The target is the GGDEF domain of the cyclic-di-AMP phosphodiesterase GdpP from Geobacillus thermodenitrificans.

Target sequence: ERLVLAIIFLDNYDEITQGMDDQAKSQMNSLVTSVLNRWANDYGIFLKRTSSDRFIAVLNEHILTQLEKSKFSILDEVREQTAKHQAQITLSIGIGAGVSSLPELGTLAQSSLDLALGRGGDQVAIKQG

Starting antibody Fv, numbered sequentially along each chain: VH: QVQLQESGPGLVKPSETLSLTCTVSGFSISRANWHWVRQAPGKGLEWLGVILKNRKTIYNTPFTSRLTISVDTSKNQFSLKLSSVTAADTAVYYCARQDSSALDHWGQGTLVTVSS VL: EIVLTQSPDFQSVTPKEKVTITCRASQSVSDYLHWYQQKPDQSPKLLIKHATTLESGIPSRFSGSGSGTDFTLTINSLEAEDAATYYCQQFYDLPVTFGQGTKLEIK

Folding the sequences together gives this model.
Amino acid sequence: ERLVLAIIFLDNYDEITQGMDDQAKSQMNSLVTSVLNRWANDYGIFLKRTSSDRFIAVLNEHILTQLEKSKFSILDEVREQTAKHQAQITLSIGIGAGVSSLPELGTLAQSSLDLALGRGGDQVAIKQG
Amino acid sequence: QVQLQESGPGLVKPSETLSLTCTVSGFSISRANWHWVRQAPGKGLEWLGVILKNRKTIYNTPFTSRLTISVDTSKNQFSLKLSSVTAADTAVYYCARQDSSALDHWGQGTLVTVSS
Amino acid sequence: EIVLTQSPDFQSVTPKEKVTITCRASQSVSDYLHWYQQKPDQSPKLLIKHATTLESGIPSRFSGSGSGTDFTLTINSLEAEDAATYYCQQFYDLPVTFGQGTKLEIK
């Protein structure tokens, strides 16, 4: 199946971590990464954190269908898990699909993320080539 | 009490660069998306572009080669530069804050006239 | 890009009457359609977000309806202070676009 690229953004990471000391930030980073890694592992998604507020995910169209059926419950899971630590973080996800070119997938994923963030965040947007 | 205030020269010569700053008070600029919108005299609203929380900029198609939007978090300001202006760029320029997908707070607007 | 077409362009209205303004999108915008009021020499003011949600501090005589491509702003008992130009705006997709405006004047 063709690859699907997702960019995952932590909507309010800077706001939430403002005023945290280094230990608190490290604990929050570990929590978010742990939740996302477990999710990625459960679905067979390649996940890499690329900056403090950003991850890249690589999956295929079959996995994308599974995520759609679950209504992207990872957004709720991250929100719930981080809320337990007094720091409710929300995700926005931009997804590019439907083309074989990796640069085109990147463009679609970034365009989708721009749309999710532009619409107010805490949501997923998908663009098919 | 979020307040936005546009500032900059009211007169710009053709072919030069129009430069405006929006000063935000009562809200941290890092926590929202910020827009520039303009209105030529007697005309409707025209969206120019947005700078997102992640600092990505997105410009309306006619302006992609001439428009730059940037943010200065230390001053709680964002700005607009529009190069190579003509009389068609004469307008009232507004800055605005985004809430959800709507623009819930607007500056008072500043008239910029392009004239030799 | 998504074109928003408002009707009418201009309307002269009598106080206390019901006024409707329509906005038609060239493709579905779901409920990502918002309404603004702009009085002469003032900046736009958000009235209704997401087609139907009244913004805080806006009088209840204003209401919005619709989804997809056809949207309506209603003023249920026009006040003299409602004389203004009204704009719809979508952010379902980029670029952000506005309707051409509907000017209301008092008879």
């Amino acid at each position: 199946e063709r690859l699907v690229l997702a960019i995952i953004f932590l909507d309010n990471y800077d706001e939430i971590t403002q005023g945290m000391d280094d230990q608190a930030k490290s604990q929050m980073n570990s929590l978010v990464t742990s939740v996302l890694n477990r999710w990625a592992n459960d679905y067979g998604i390649f996940l890499k954190r690329t900056s403090s507020d950003r991850f890249i995910a690589v999956l295929n169209e079959h996995i994308l269908t599974q995520l759609e059926k679950s209504k992207f419950s990872i957004l709720d899971e991250v929100r719930e898990q981080t809320a337990k630590h007094q720091a409710q973080i929300t995700l926005s996800i931009g997804i590019g699909a439907g083309v074989s070119s990796l640069p085109e997938l990147g463009t679609l994923a970034q365009s989708s993320l721009d749309l999710a963030l532009g619409r107010g965040g805490d949501q997923v947007a998908i663009k098919q080539g | 009490q979020v307040q936005l205030q546009e500032s900059g020269p009211g007169l710009v010569k053709p072919s030069e660069t129009l430069s405006l700053t929006c000063t935000v008070s009562g809200f941290s600029i890092s926590r929202a998306n910020w827009h520039w919108v303009r209105q030529a005299p007697g005309k409707g609203l025209e969206w120019l572009g947005v700078i997102l929380k992640n600092r990505k900029t997105i410009y309306n198609t006619p302006f992609t080669s001439r428009l730059t939007i940037s943010v200065d978090t230390s001053k709680n300001q964002f700005s607009l530069k529009l190069s190579s202006v003509t009389a068609a760029d004469t307008a009232v320029y507004y800055c605005a804050r985004q809430d959800s997908s709507a623009l819930d707070h607007w500056g008072q607007g500043t008239l910029v006239t392009v004239s030799s | 890009e998504i074109v928003l077409t408002q009707s009418p362009d201009f309307q002269s209205v009598t106080p206390k009457e019901k006024v409707t303004i329509t906005c038609r999108a060239s493709q579905s915008v779901s409920d990502y359609l918002h309404w603004y009021q702009q009085k002469p020499d003032q900046s736009p003011k958000l009235l209704i977000k997401h087609a139907t949600t009244l913004e805080s501090g806006i009088p209840s005589r204003f209401s919005g309806s619709g989804s997809g491509t056809d949207f309506t702003l209603t003023i249920n008992s026009l006040e003299a202070e409602d004389a203004a130009t009204y704009y719809c705006q979508q952010f379902y997709d980029l670029p952000v676009t506005f309707g051409q405006g509907t000017k209301l004047e008092i008879k």

Every structure and every change in binding described here is a prediction, with nothing measured.

The first step puts tyrosine in place of both VH Lys56 and VH Ser101, and predicted binding is slightly weaker. Lys56, in CDR-H2, lies against target Asp114 and forms a salt bridge with it. The tyrosine trades this for packing and a hydrogen bond with target Gln110, while Tyr101 in CDR-H3 only grazes target Arg119 and Gly120. Contacts gained elsewhere apparently do not compensate, and the starting Fv remains the working design.

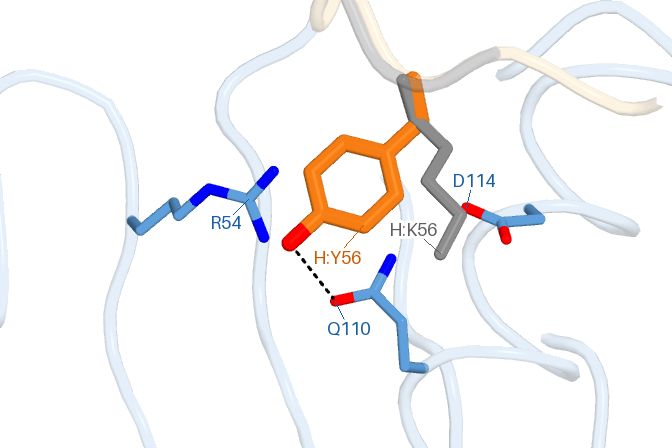
Tyrosine (orange) in place of VH Lys56 (gray), with target Arg54, Gln110 and Asp114 in blue. The close-ups each come from a single predicted structure, whose polar contacts are dashed; the text counts only contacts that most of the models share.

With arginine in place of VH Ile58 and asparagine in place of VL Tyr92, the Fv is predicted to bind far worse. Ile58 rests on target Asp114, and Tyr92, in CDR-L3, covers target Arg119. Losing that packing may matter, but the mutant cannot be placed reliably, so its contacts are unknown.

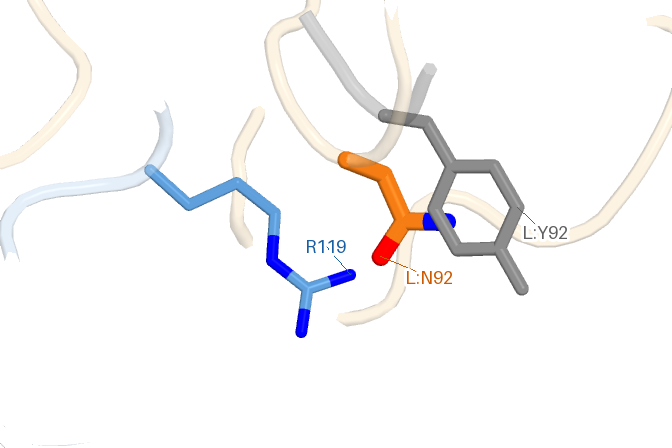
Asparagine in place of VL Tyr92, beside target Arg119.

Lysine in place of VH Arg31, together with alanine in place of VH Lys56, leaves predicted binding essentially unchanged. In CDR-H1, Lys31 forms a salt bridge with target Glu15 where the arginine simply packed, while Ala56 gives up the salt bridge to target Asp114. Gain and loss may cancel, and neither mutation is kept.

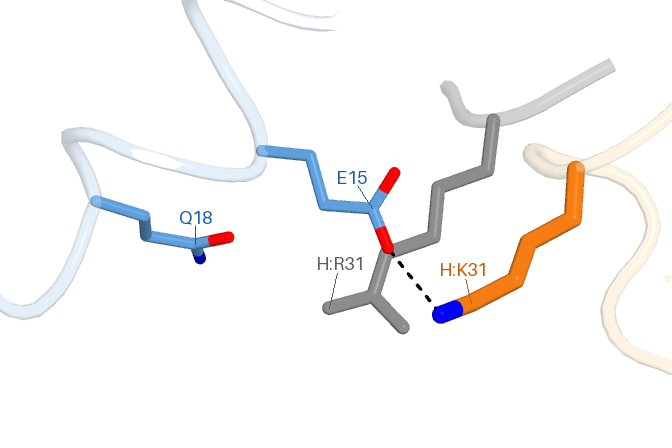
Lysine in place of VH Arg31, near target Glu15 and Gln18.

Next come threonine in place of VH Asn33 and glutamine in place of VL Tyr32, and predicted binding is greatly reduced. Asn33 in CDR-H1 hydrogen-bonds to the backbone of target Leu117, and Tyr32 in CDR-L1 lies against target Arg119. Threonine offers a different hydrogen-bonding geometry and glutamine has no aromatic face, but without a dependable model of the complex neither can be singled out.

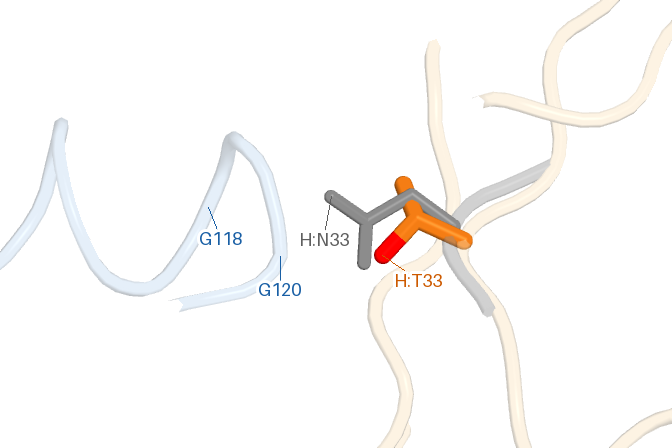
Threonine in place of VH Asn33, with target Gly118 and Gly120 and the earlier binder superimposed on the new pose.

Leucine in place of VH Asn54 with tyrosine in place of VH Lys56 is computed to be unfavorable. This CDR-H2 pair replaces the side chain resting on target Phe9 and removes the charge facing target Asp114. Where the new side chains settle is uncertain. Both designs containing Tyr56 lose ground, though each carries another mutation.

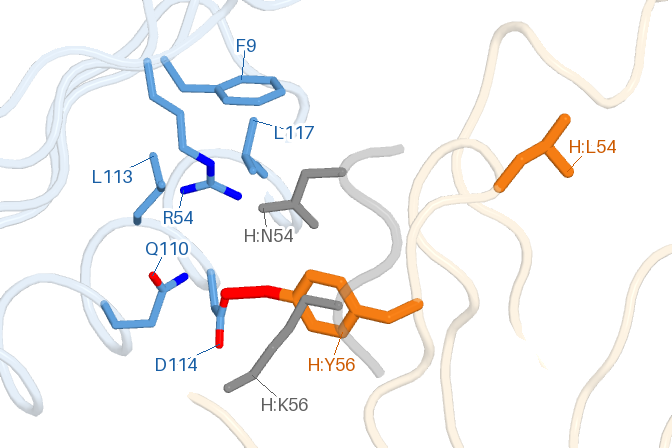
Leucine in place of VH Asn54 and tyrosine in place of VH Lys56, among target Phe9, Gln110, Asp114 and Leu117.

The next step combines arginine in place of VH Lys53, glycine in place of VH Arg55 and phenylalanine in place of VL Tyr92, and predicted binding stays about level. Lys53 only brushes target Asp11, whereas the arginine hydrogen-bonds to its backbone, packs against target Asn12 and pairs with target Glu15. Position 55 makes no lasting contact either way. Phe92 preserves the packing and backbone hydrogen bond to target Arg119, suggesting that the tyrosine hydroxyl is dispensable. The contacts do not explain why the added interactions bring no benefit, and the working design stands.

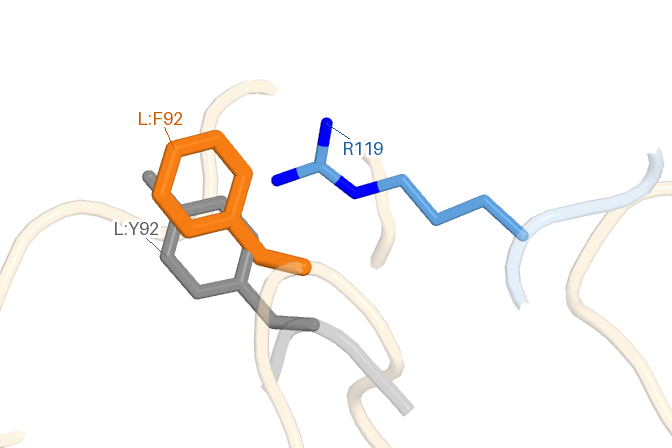
Phenylalanine in place of VL Tyr92, next to target Arg119.

With aspartate in place of VH Ser100 and glutamine in place of VL Asp93, predicted binding is weaker. Ser100 skims target Gly118 through Gly120, while Asp93 forms a salt bridge with target Lys127 that a neutral amide cannot reproduce. An acid near target Arg119 looks attractive on paper, but there is no trustworthy pose to show such a pairing.

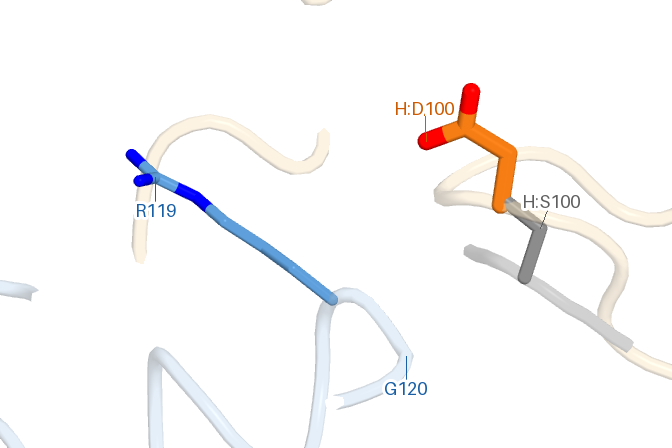
Aspartate in place of VH Ser100, by target Arg119 and Gly120.

Serine in place of VH Ile58 and glutamine in place of VL Tyr92 slightly reduce predicted binding. The small serine loses touch with target Asp114. Gln92 retains the backbone hydrogen bond to target Arg119 and exchanges ring packing for further hydrogen bonding. Elsewhere VH gains contacts around target Gly118 but loses its packing against target Glu15 and Phe9, so the new polar contacts may fall just short of repaying the lost packing.

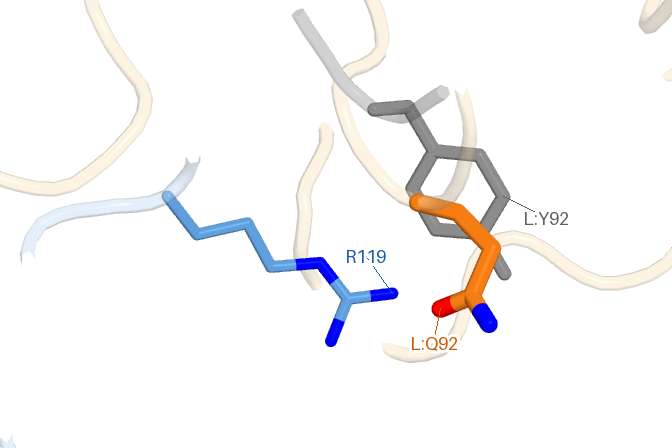
Glutamine in place of VL Tyr92, with target Arg119.

Within CDR-L3, histidine goes in place of VL Tyr92 and phenylalanine in place of VL Leu94, and predicted binding is stronger. Leu94 hardly reaches target Asp114 and Leu115, but the larger phenylalanine packs against Leu115, a hydrophobic side chain on a target helix. His92 keeps the backbone hydrogen bond to target Arg119 without the tyrosine's packing, and VH Asn54 slips off target Phe9. The new nonpolar contact is a plausible source of the gain, although the mutations are not tested apart. Both enter the working design.

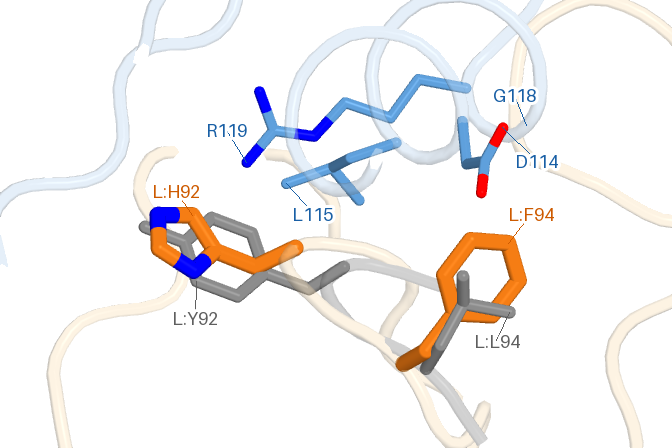
Histidine in place of VL Tyr92 and phenylalanine in place of VL Leu94, with target Asp114, Leu115, Gly118 and Arg119.

On this background, glutamate in place of VH Leu52 and tyrosine in place of VL Asp93 are computed to be strongly unfavorable. Leu52 sits loosely by target Asp114, Leu117 and Gly118, so a carboxylate there might be repelled or poorly solvated. The tyrosine also removes the charge paired with target Lys127. This reasoning rests on the old contacts, since the mutant has no well-defined pose.

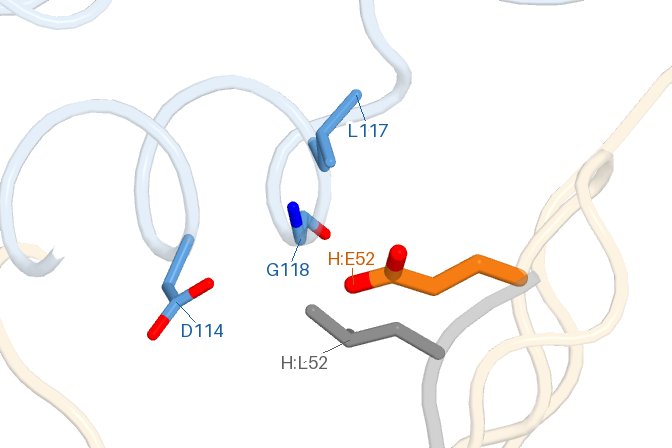
Glutamate in place of VH Leu52, near target Asp114, Leu117 and Gly118.

Tyrosine in place of VH Asn33 and tryptophan in place of VL Asp93 make predicted binding much weaker. Bulky rings replace the short polar side chains that hold the backbone of target Leu117 and the charge of target Lys127. Crowding and lost polar contacts are both plausible, but the modelled complex is too uncertain to distinguish them.

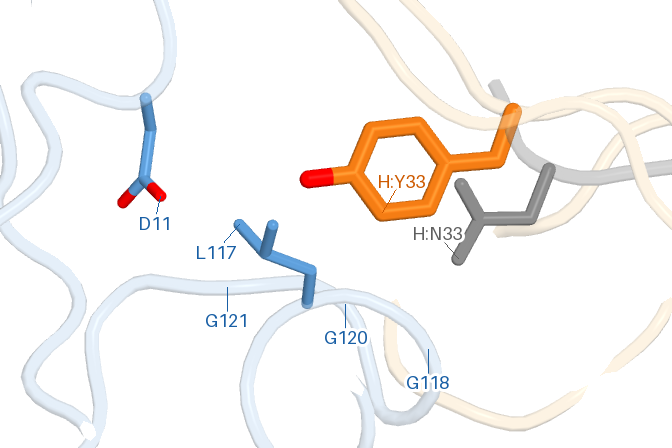
Tyrosine in place of VH Asn33, among target Asp11, Leu117, Gly118 and Gly120.

Given valine in place of VH Asn54 and lysine in place of VH Ser100, the Fv is predicted to bind about equally well. Valine settles against target Phe9 and Leu117, a hydrophobic patch that the asparagine only skirts, while Lys100 stays as marginal as the serine. VH Leu52 and Ile58 now rest on target Asp114, but VH Arg31 swaps its salt bridge with target Glu15 for a hydrogen bond to target Gln18. These shifts may offset one another, and the pair is not carried forward.

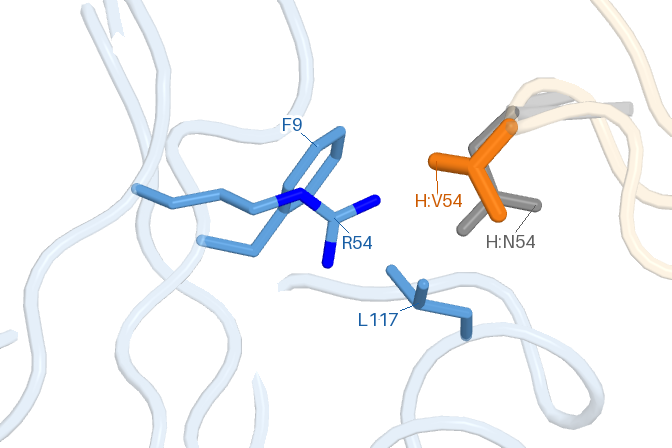
Valine in place of VH Asn54, with target Phe9, Arg54 and Leu117.

Phenylalanine in place of VH Leu52, tryptophan in place of VH Asn54 and methionine in place of VL His92 together reduce predicted binding. The rings do find partners, Phe52 on target Gly118 and Trp54 on target Leu117, and Met92 keeps the backbone bond to target Arg119. However, VH Asn33 shifts its hydrogen bond from the backbone of target Leu117 to that of Gly118, and VH Arg31 loses its salt bridge to target Glu15. The extra bulk may be displacing its neighbors.

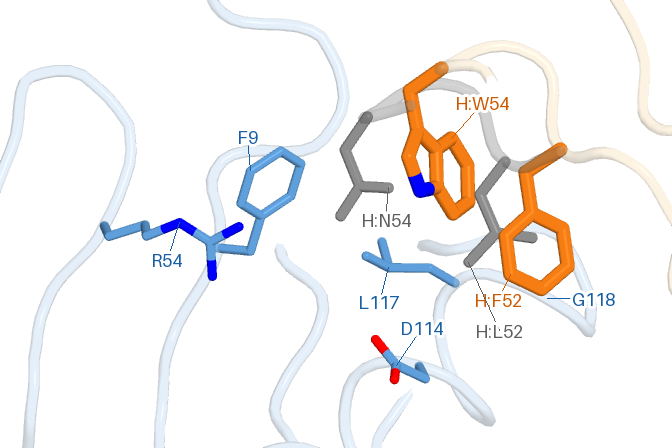
Phenylalanine in place of VH Leu52 and tryptophan in place of VH Asn54, by target Phe9, Asp114, Leu117 and Gly118.

The next step puts lysine in place of VH Arg31 and threonine in place of VH Gln98, and predicted binding is improved. Locally, both look like losses. Lys31 packs against target Glu15 without the salt bridge that arginine makes in the working design, and Thr98, in CDR-H3, gives up a hydrogen bond to the backbone of target Gly118. Around them, however, VH Asn33 takes up that backbone, VL Tyr32 hydrogen-bonds to target Arg119, and VL Phe91 packs against target Leu115. A shorter residue at 98 may let its neighbors seat more closely, though its effect is not isolated. Both mutations are kept.

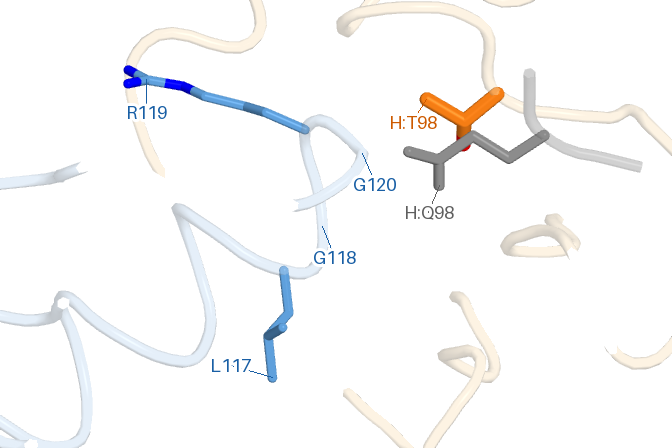
Threonine in place of VH Gln98, alongside target Leu117 through Gly120.

With proline in place of VH Ser28, lysine in place of VH Arg55 and threonine in place of VH Ala102, the Fv is predicted to bind better. None of these positions holds a steady contact with the target before or after, so direct contacts do not explain the result. An effect on loop shape is conceivable, since proline restricts the backbone and threonine is branched close to it. All three join the working design.

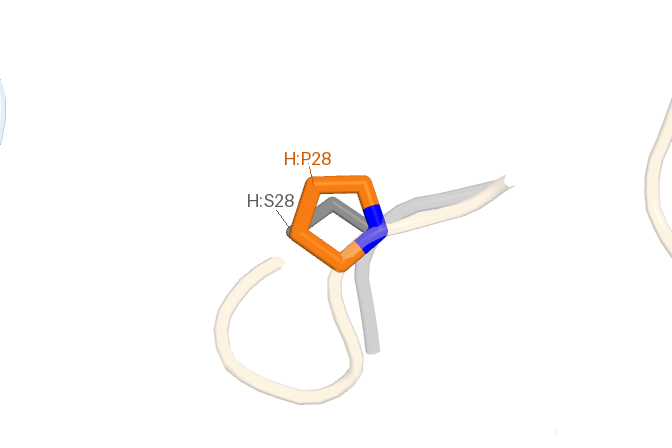
Proline in place of VH Ser28, with no target residue near enough to draw.

Serine in place of both VH Asn33 and VL Asp93 makes little difference to predicted binding. Ser33 still hydrogen-bonds to the backbone of target Leu117 but releases Gly118, and Ser93 loses the salt bridge to target Lys127. New contacts may compensate: VH Ser30 bonds to target Glu15, VH Lys31 meets target Asn12, and VH Leu52 rests on target Asp114. The Lys127 salt bridge thus appears dispensable here, but the serines are not adopted.

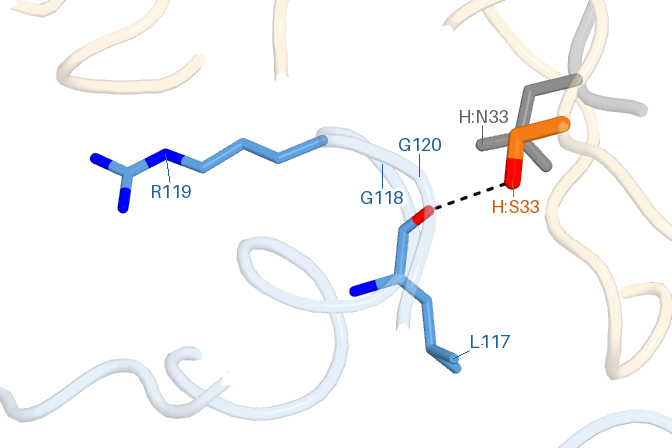
Serine in place of VH Asn33, beside target Leu117 through Gly120.

Alanine in place of VH Lys56 with glutamate in place of VH Thr98 is computed to be unfavorable. Alanine forfeits the packing and salt bridge with target Asp114. Thr98 by now packs against target Arg119, and glutamate, despite its complementary charge, makes only glancing contact there. VH Ser100 and Ser101 lose their backbone hydrogen bonds to that arginine, and VH Asn33 loses its bond to target Gly118, suggesting a disturbed fit around CDR-H3. The working design stays as it is.

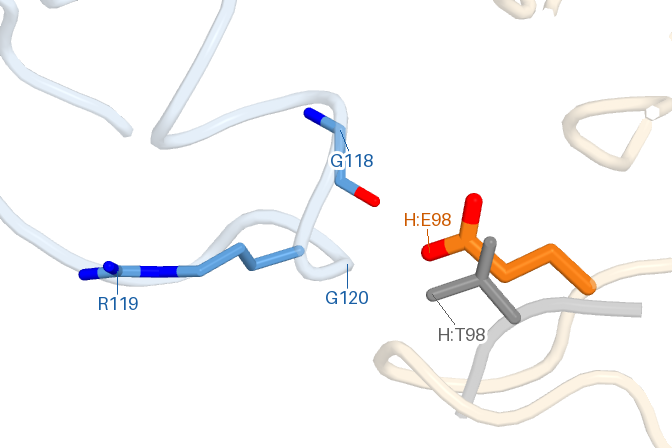
Glutamate in place of VH Thr98, near target Gly118, Arg119 and Gly120.

The best design overall carries VH Pro28, Lys31, Lys55, Thr98 and Thr102 with VL His92 and Phe94, and its interface is modelled with confidence. It is predicted to bind far better than the starting Fv.

Its sequence: VH: QVQLQESGPGLVKPSETLSLTCTVSGFPISKANWHWVRQAPGKGLEWLGVILKNKKTIYNTPFTSRLTISVDTSKNQFSLKLSSVTAADTAVYYCARTDSSTLDHWGQGTLVTVSS VL: EIVLTQSPDFQSVTPKEKVTITCRASQSVSDYLHWYQQKPDQSPKLLIKHATTLESGIPSRFSGSGSGTDFTLTINSLEAEDAATYYCQQFHDFPVTFGQGTKLEIK

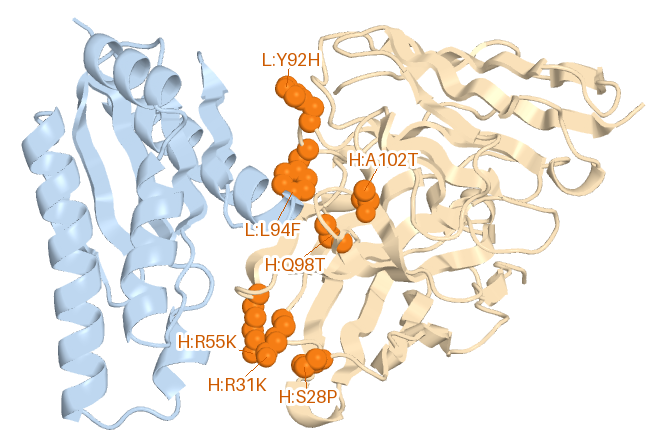
The whole final complex, with the target pale blue, the binder pale orange and the side chains that differ from the start as orange spheres.

What the predictions favor against this target is a close fit around its stretch from Asp114 to Arg119, much of it through backbone hydrogen bonds. Target Arg119 is the center, surrounded by VH Thr98, Ser100 and Ser101 and by VL Tyr32, Phe91 and His92. The favored arrangement has small side chains on the CDR-H3 side and rings on the VL side, although VL position 92 bonds through its backbone and keeps that bond with several different side chains.

Around this center, the predictions favor a small hydrogen-bonding residue at VH 33, asparagine or perhaps serine, for the backbone around target Leu117, and aromatic side chains at VL 91 and 94 for target Leu115. VH Lys53 adds a bond to the backbone of target Asp11. Lysine at VH 56 and aspartate at VL 93 complement target Asp114 and Lys127, though each salt bridge can go at little predicted cost when other contacts appear.

Because the mutations come in combinations, the cautions are inferences. The predictions disfavor designs with large rings at VH 33, 52, 54 or 56 or at VL 93, with acids at VH 52, 98 or 100, or without VL Tyr32 or VH Ile58. They tend to reward changes that let the loops settle together around target Leu115 through Arg119, more than those that simply add contacts at the mutated residue.